# Reading the interface between a minibinder and ScpB

Let's begin with a phenylalanine. It sits in a loop of our target, the only aromatic residue in the site, with side chains from two binder helices gathered around it. The target is ScpB, a subunit of the SMC-Scp complex, from Bacteroidota, and its partner is an 89-residue minibinder.

Here is the target sequence: MLKKVDILNFITDFRKAPNQIKSLAEITAHLKLENEGTLLPLLEEMKSLRTLREVEKDGERAFQVTAK

And here is the starting binder: DEEEDDSGESPDEKNDRLVIRTLRKILDVFFKFVLKTESVREVRIALKIFQKIAKKLRKKITKKALKRFDENVDVFKILVKVRISDLLQ

Predicted complex (target, then binder):
């Protein structure tokens, strides 16, 4: 089962930077999902909770941890 | 001309870089623990311990680097909040 922490684990790499930006495609590929269907509801929930924010990366949808 | 950290950094810039590097190594350890443990109590204790360590490290950093320092701490706090939420479901 896909959990919010699985997404955060991929986006967060403290050895590089705490708030890296990862595209929807990168997250989908890393989690080995066949499509975005299971991922999108979780990402929208995390945005509503202000855990993630959506940004644009090279014309694609991307996400980073909200560091407030 | 040996390689003795001849980067052109000021002493303050070198110190800030080393403090943040130390913070990130500590965060990597705490991050892995928080993801592994299934006890909300242990996650909360880990956060408290980390915050004490971070407070001490923060005293060593110049104002120029506080934003970078605090971004690391804030991301970890968000992860802890999400982990606790997942564990309570």

That phenylalanine is the target's Phe14. The site also takes in a helix bearing Lys4, Val5, Leu8 and Asn9, and a patch around Thr51 and Val65. We'll compare each variant with its parent, meaning the best design up to that point. All the structures are models, and every effect on binding is an estimate that no experiment has checked.

## 1. Arg83Lys

We start in the binder's third helix, where Arg83 rests against the target's Val5. With lysine there, the variant is predicted to perform better than the parent, so we carry it forward.

The lysine itself hardly reaches Val5. Nearby, though, binder Lys81 gains contact with the target's Thr51 and Leu49 backbone, and binder Val82 meets target Met46. Perhaps losing the bulky guanidinium group lets the helix settle more comfortably.

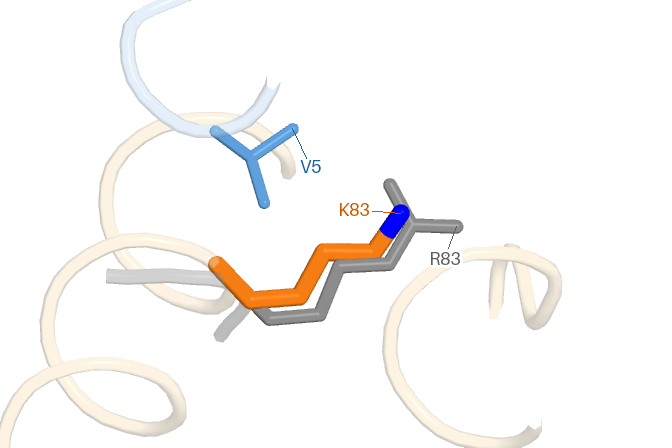
Arg83Lys beside target Val5, with the old side chain gray, the new one orange and target residues blue. Each close-up shows one of several predicted models, with close polar atoms joined by dashes; the description keeps to bonds found in a majority of the models.

## 2. Ser85Asp

Two residues along, Ser85 hydrogen-bonds to the target's Lys4, and it becomes aspartate. This binder is expected to match the parent, and the serine stays.

You might anticipate a salt bridge, but the aspartate finds no lasting partner. The recently gained Lys81 and Val82 contacts also disappear, which suggests that neither they nor the serine's bond are essential.

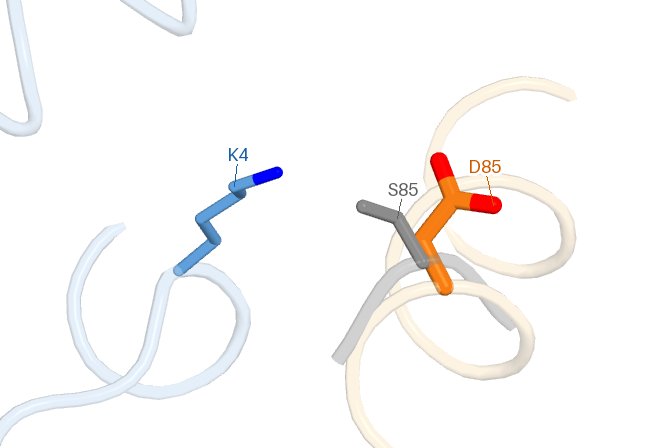
Ser85Asp shown with the target's Lys4.

## 3. Leu35His

Over in the first helix, Leu35 lies against target Val5 and Asn9. Changing it to histidine appears to have no effect on modeled binding, so we keep leucine.

Histidine touches the same residues and adds a hydrogen bond to target Asp6, while those Lys81 and Val82 contacts again slip away. A new hydrogen bond may do little more than replace one with water.

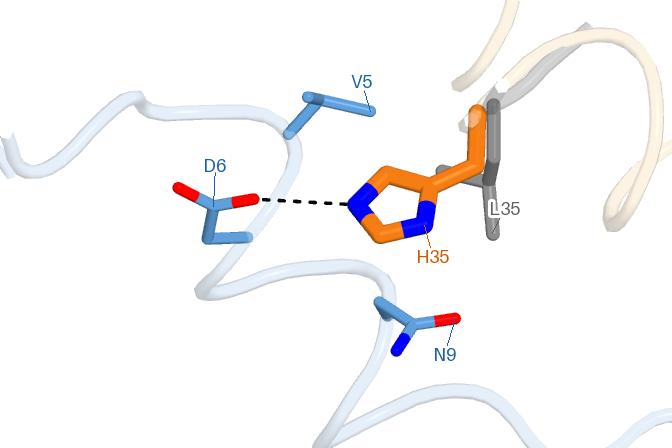
Leu35His among target residues Val5, Asp6 and Asn9.

## 4. Val82Glu

Back in the third helix, Val82 nestles among the target's Lys4, Val5, Leu8, Met46 and Thr51. Following its substitution by glutamate, the binder is predicted to bind more weakly, and valine stays.

The glutamate does form a salt bridge with Lys4 and a hydrogen bond to Thr51, but it gives up Val5 and Met46. Those polar gains probably cannot pay for bringing a charge into largely greasy surroundings.

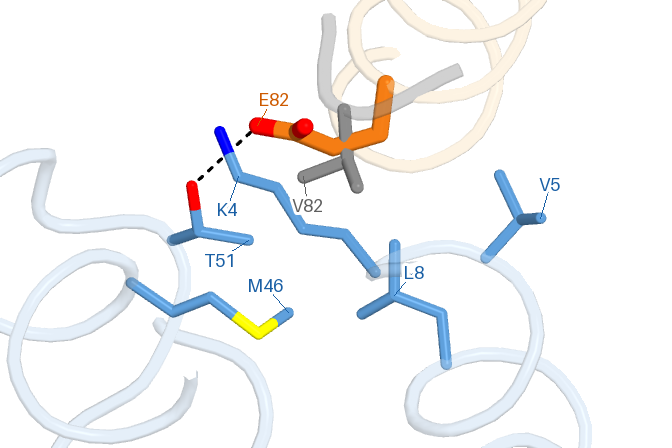
Val82Glu with target Lys4, Val5, Leu8, Met46 and Thr51.

## 5. Asp28His

Asp28, in the first helix, only brushes target Phe14 and Arg15. With histidine in its place, we expect the binder to track the parent closely, and the parent stands.

The ring leans on Arg15, while binder Val82 loses touch with target Met46. This position seems too peripheral for the extra packing to matter much.

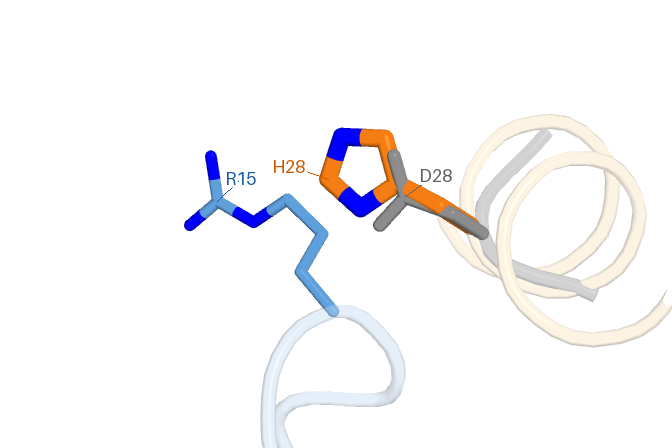
Asp28His next to the target's Arg15.

## 6. Leu79Phe

Now Leu79, a third-helix residue touching target Leu8, becomes phenylalanine. Against the target, this variant's computed performance is on par with the parent's, so leucine remains.

The ring reaches Val5 as well as Leu8, but binder Leu35 lets go of target Asn9. We may simply be trading one modest contact for another.

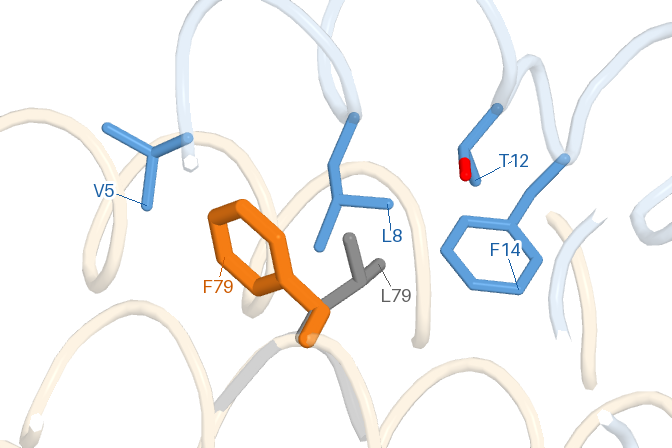
Leu79Phe with target Val5, Leu8, Thr12 and Phe14.

## 7. Glu71Leu

Earlier in the third helix, Glu71 makes only glancing contact with target Ala67. The binder with leucine here is predicted to outbind the parent, and it becomes our new parent.

Leucine settles against Pro18 and Asn19 in the target's loop. Its neighbors adjust, with binder Ile78 reaching target Leu8 and some packing around Phe14 lost. The likely benefit is that a nonpolar side chain now covers the proline ring, where the glutamate contributed little.

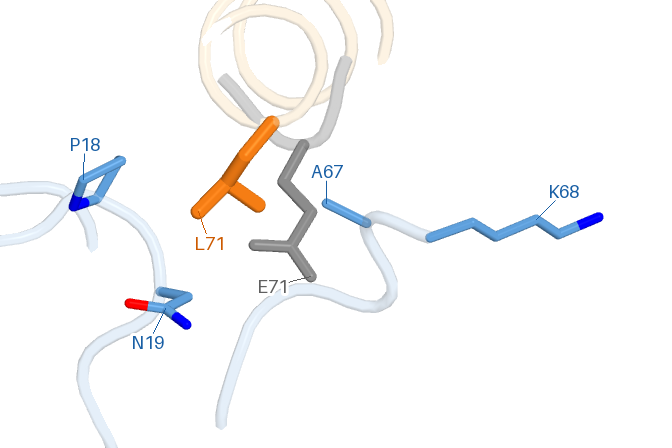
Glu71Leu with target Pro18, Asn19, Ala67 and Lys68.

## 8. Asp86Gln

At the far end of that helix, Asp86 touches target Lys3, forms a salt bridge with Lys4, and hydrogen-bonds to the backbone of Lys4 and Val5. What does glutamine do to complex formation? The prediction is a loss, so we keep aspartate.

Glutamine touches Lys3 and Val5 but makes none of those polar bonds. The target's helix begins here, exposing backbone NH groups, and a short, negative side chain is probably well suited to capping them.

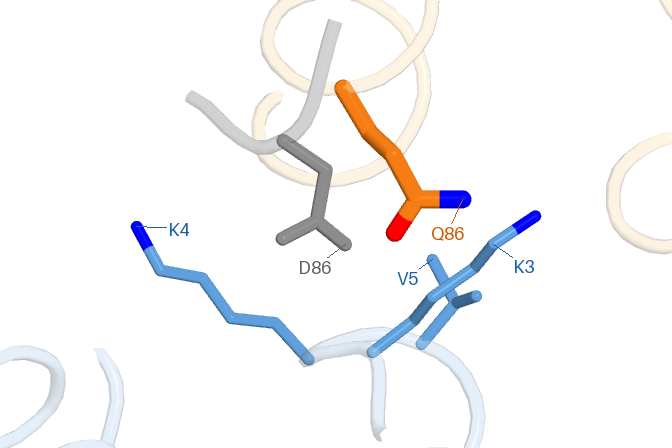
Asp86Gln beside target Lys3, Lys4 and Val5.

## 9. Leu79Phe

Phenylalanine replaces Leu79 again, now in the parent carrying Leu71, where Leu79 still touches target Leu8. The substitution appears to leave predicted binding unchanged and isn't kept.

The ring again spans Val5 and Leu8, while binder Ile78 loses target Leu8 and binder Asp74 loses target Ala67. Gains and losses plausibly cancel.

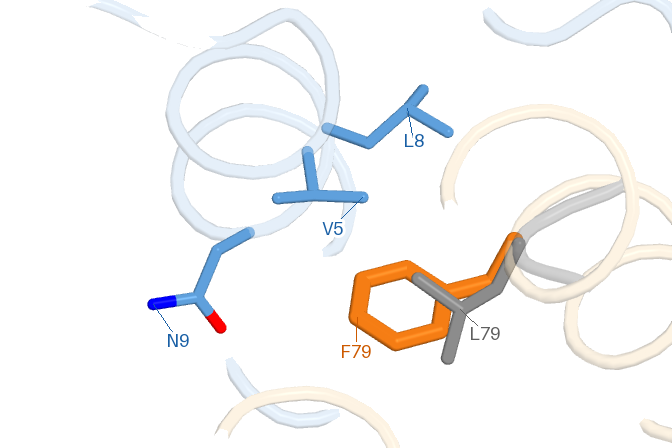
Leu79Phe with the target's Val5, Leu8 and Asn9.

## 10. Ile78His

Next door, Ile78 fits against target Leu8, Thr51, Thr66 and Ala67. After a change to histidine, the binder is predicted to bind far more weakly. Isoleucine stays.

Of those partners, histidine keeps only Ala67, adding a hydrogen bond to its backbone, and several contacts elsewhere fall away. A flat, polar ring apparently cannot fill the space as the branched hydrocarbon does.

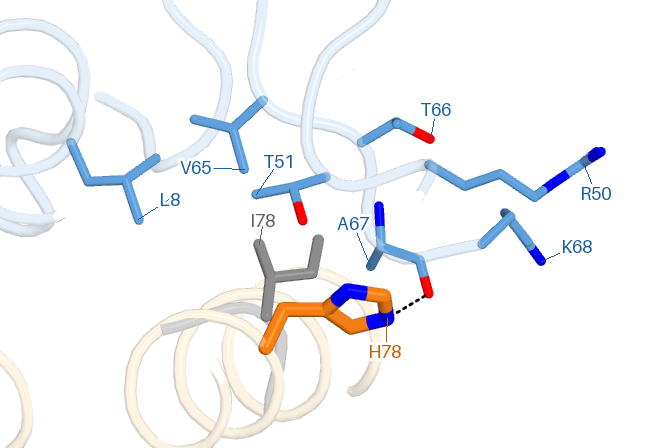
Ile78His amid target residues including Leu8, Thr51, Thr66 and Ala67.

## 11. Ile78Leu

Take the same isoleucine, with the same partners, and make it leucine. With this substitution, the binder is expected to fall far short of the parent, so again isoleucine stays.

Leucine holds on to target Thr51 alone. These side chains are isomers of similar greasiness, which points to shape as the explanation. Branching close to the backbone seems to be what lets isoleucine fit this patch.

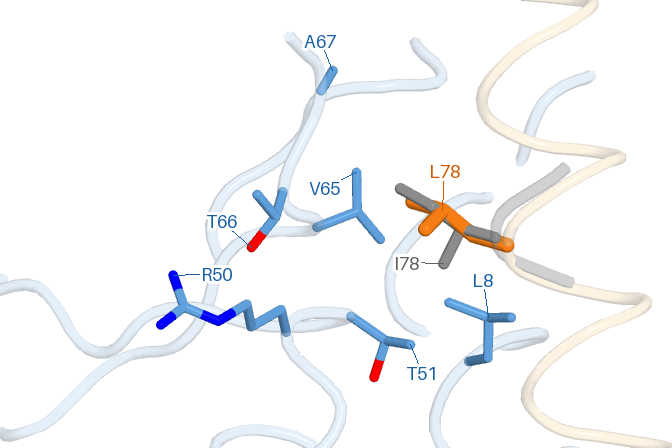
Ile78Leu with target Leu8, Thr51, Val65, Thr66 and Ala67.

## 12. Asp86Tyr

We return to Asp86, bonded to the target's helix at Lys4 and Val5, and substitute tyrosine. This variant is predicted to perform far worse than the parent and is set aside.

The modeling yields no reliable arrangement, so we have no new contacts to read. Losing the charge and crowding the end of the helix is a reasonable guess.

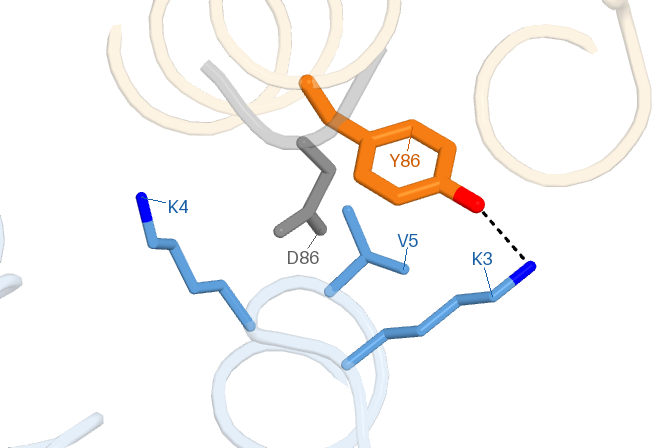
Asp86Tyr with target Lys3, Lys4 and Val5.

## 13. Phe31Lys

In the first helix, Phe31 lies against target Asn9 and Phe14, and it becomes lysine. The resulting binder outbinds the parent in the prediction, and we carry it forward.

Lysine keeps both packing partners and adds hydrogen bonds to the side chains and backbones of target Asn9 and Thr12. Binder Arg24 and Val75 also regain Phe14. Lysine probably does two jobs here, with its hydrocarbon stem standing in for the ring and its amino group satisfying a cluster of oxygens.

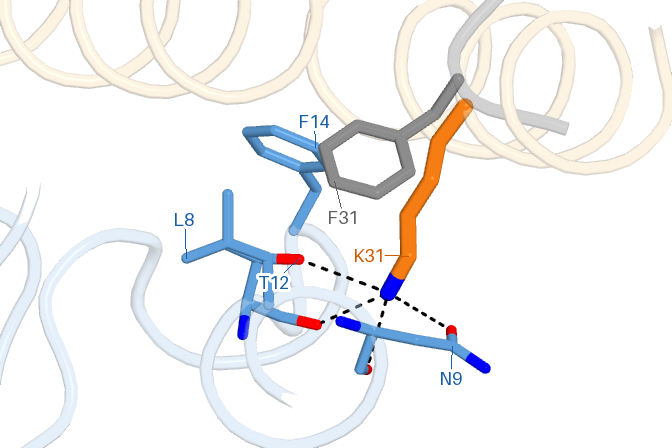
Phe31Lys among target Leu8, Asn9, Thr12 and Phe14.

## 14. Asp74Gln

Asp74, in the third helix, just grazes target Ala67 and Lys68. The computed consequence of putting glutamine here is no real difference in complex formation, and the parent stands.

Glutamine grazes the same pair, and other contacts are unchanged. Presumably neither side chain engages closely enough for its charge to count.

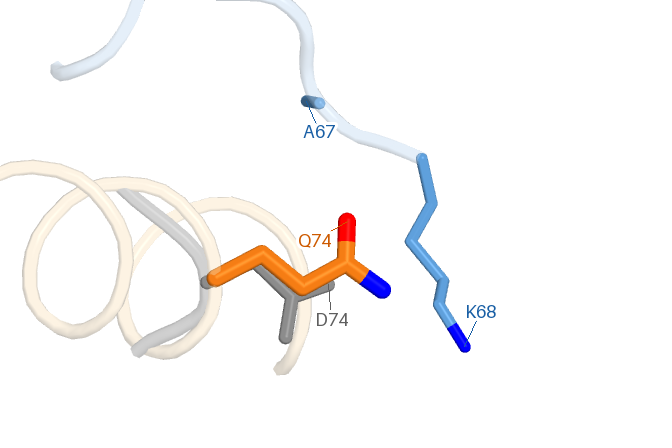
Asp74Gln near the target's Ala67 and Lys68.

## 15. Phe76Tyr

On the same helix, Phe76 scarcely reaches target Phe14. Following a change to tyrosine, the binder is modeled to bind about as strongly as before, so we keep phenylalanine.

Tyrosine's contact is just as marginal, and its added hydroxyl seems to find nothing useful on the target.

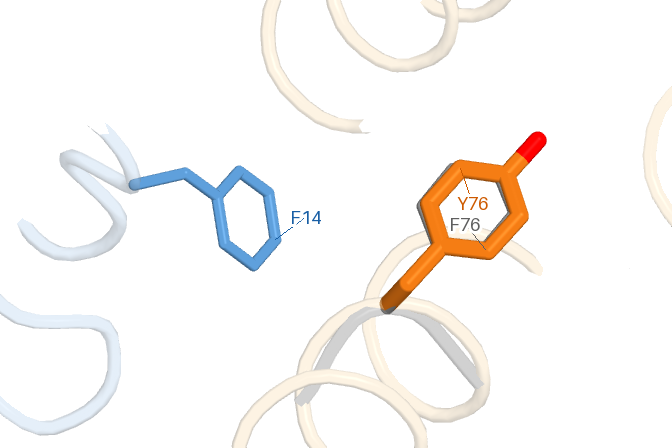
Phe76Tyr shown with the target's Phe14.

## 16. Asp86Arg

Now arginine replaces Asp86, which sits against target Lys3, Lys4 and Val5 with its salt bridge and backbone bonds intact. The substitution appears to impair predicted binding severely, and aspartate stays.

Arginine loses those bonds and brings a positive charge close to Lys3, while binder Val82 sheds some packing. Repulsion probably compounds the loss of the cap. Glutamine, tyrosine and arginine together suggest a need for something small and acidic.

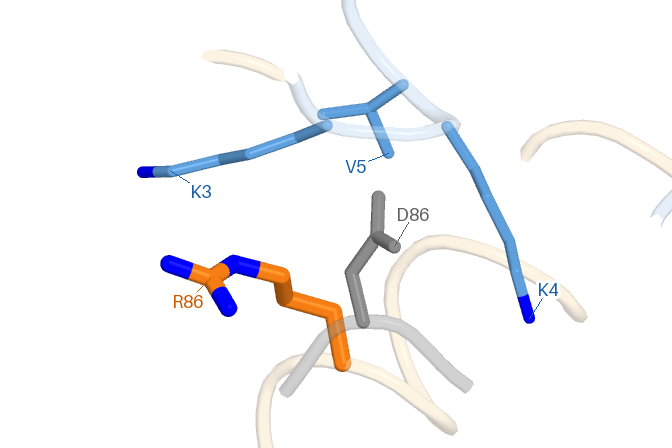
Asp86Arg alongside target Lys3, Lys4 and Val5.

## 17. Asn72His

Asn72, in the third helix, rests on target Pro18. With histidine in that position, the binder is expected to stay level with the parent, which we retain.

Histidine rests on the same proline and alters no other contacts, so either side chain seems adequate for this simple job.

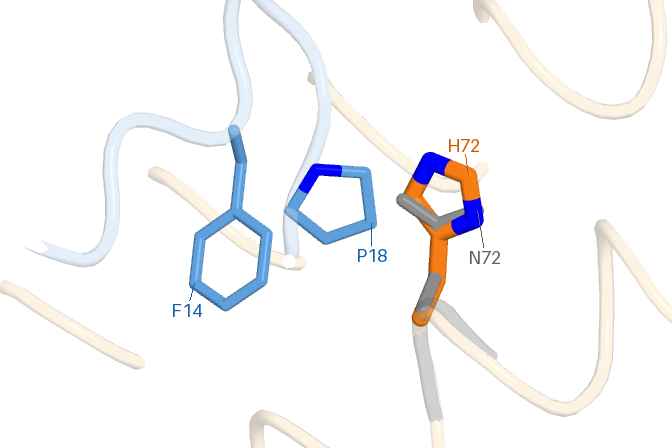
Asn72His with target Phe14 and Pro18.

## 18. Leu79Trp

In the present parent, Leu79 only skims target Leu8 and Thr12, and it becomes tryptophan. Against the target, this variant is predicted to fare far worse, so leucine stays.

Tryptophan itself is well connected, touching target Val5, Leu8 and Asn9 and hydrogen-bonding to Asn9. But binder Lys31 loses its bonds to Asn9, and binder Arg24 loses its bond to the backbone of target Lys16. Since earlier parents tolerate phenylalanine, the larger indole may be crowding the interface and competing with Lys31.

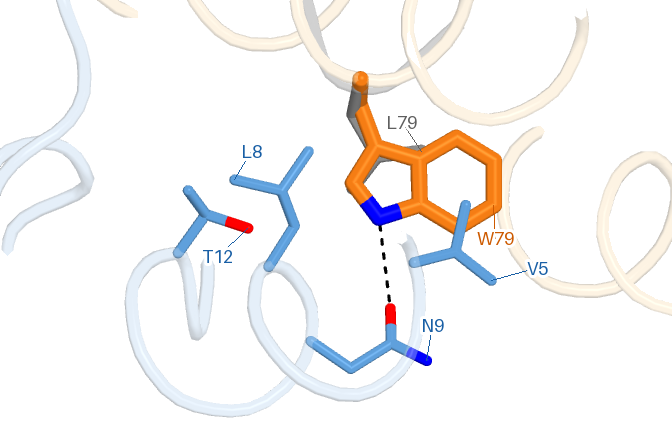
Leu79Trp among target Val5, Leu8, Asn9 and Thr12.

## What ScpB asks of a binder

The best design overall combines Arg83Lys, Glu71Leu and Phe31Lys. It is predicted to bind far better than the starting binder, and its interface is modeled with confidence.

Here is its sequence: DEEEDDSGESPDEKNDRLVIRTLRKILDVFKKFVLKTESVREVRIALKIFQKIAKKLRKKITKKALKRFDLNVDVFKILVKVKISDLLQ

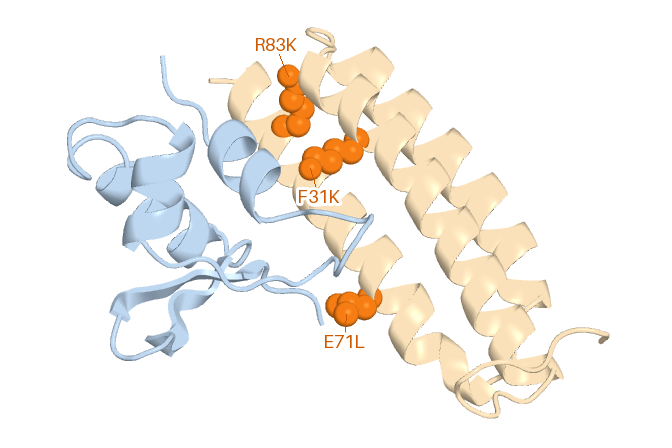
The whole final complex, with the target pale blue, the binder pale orange, and binder Lys31, Leu71 and Lys83 as orange spheres.

So what do the predictions favor? Along the binder's third helix, they favor aspartate at 86 to meet the start of the target's helix, a compact hydrophobic residue at 82, and isoleucine at 78 against the Thr51 patch. They prefer leucine to glutamate at 71, over target Pro18, and lysine to arginine at 83. In the first helix, they favor lysine at 31, which can lie along target Phe14 while bonding to Asn9 and Thr12. Binder Arg24, Leu27 and Val75 also surround that phenylalanine, although no variant tests them.

The substitutions tried at binder positions 28, 35, 72, 74, 76 and 85 make little computed difference. What the predictions advise against is removing the acid at 86, introducing one at 82, reshaping 78, or enlarging 79 as far as tryptophan. They favor side chains that fit their own patch of ScpB while leaving room for their neighbors' hydrogen bonds.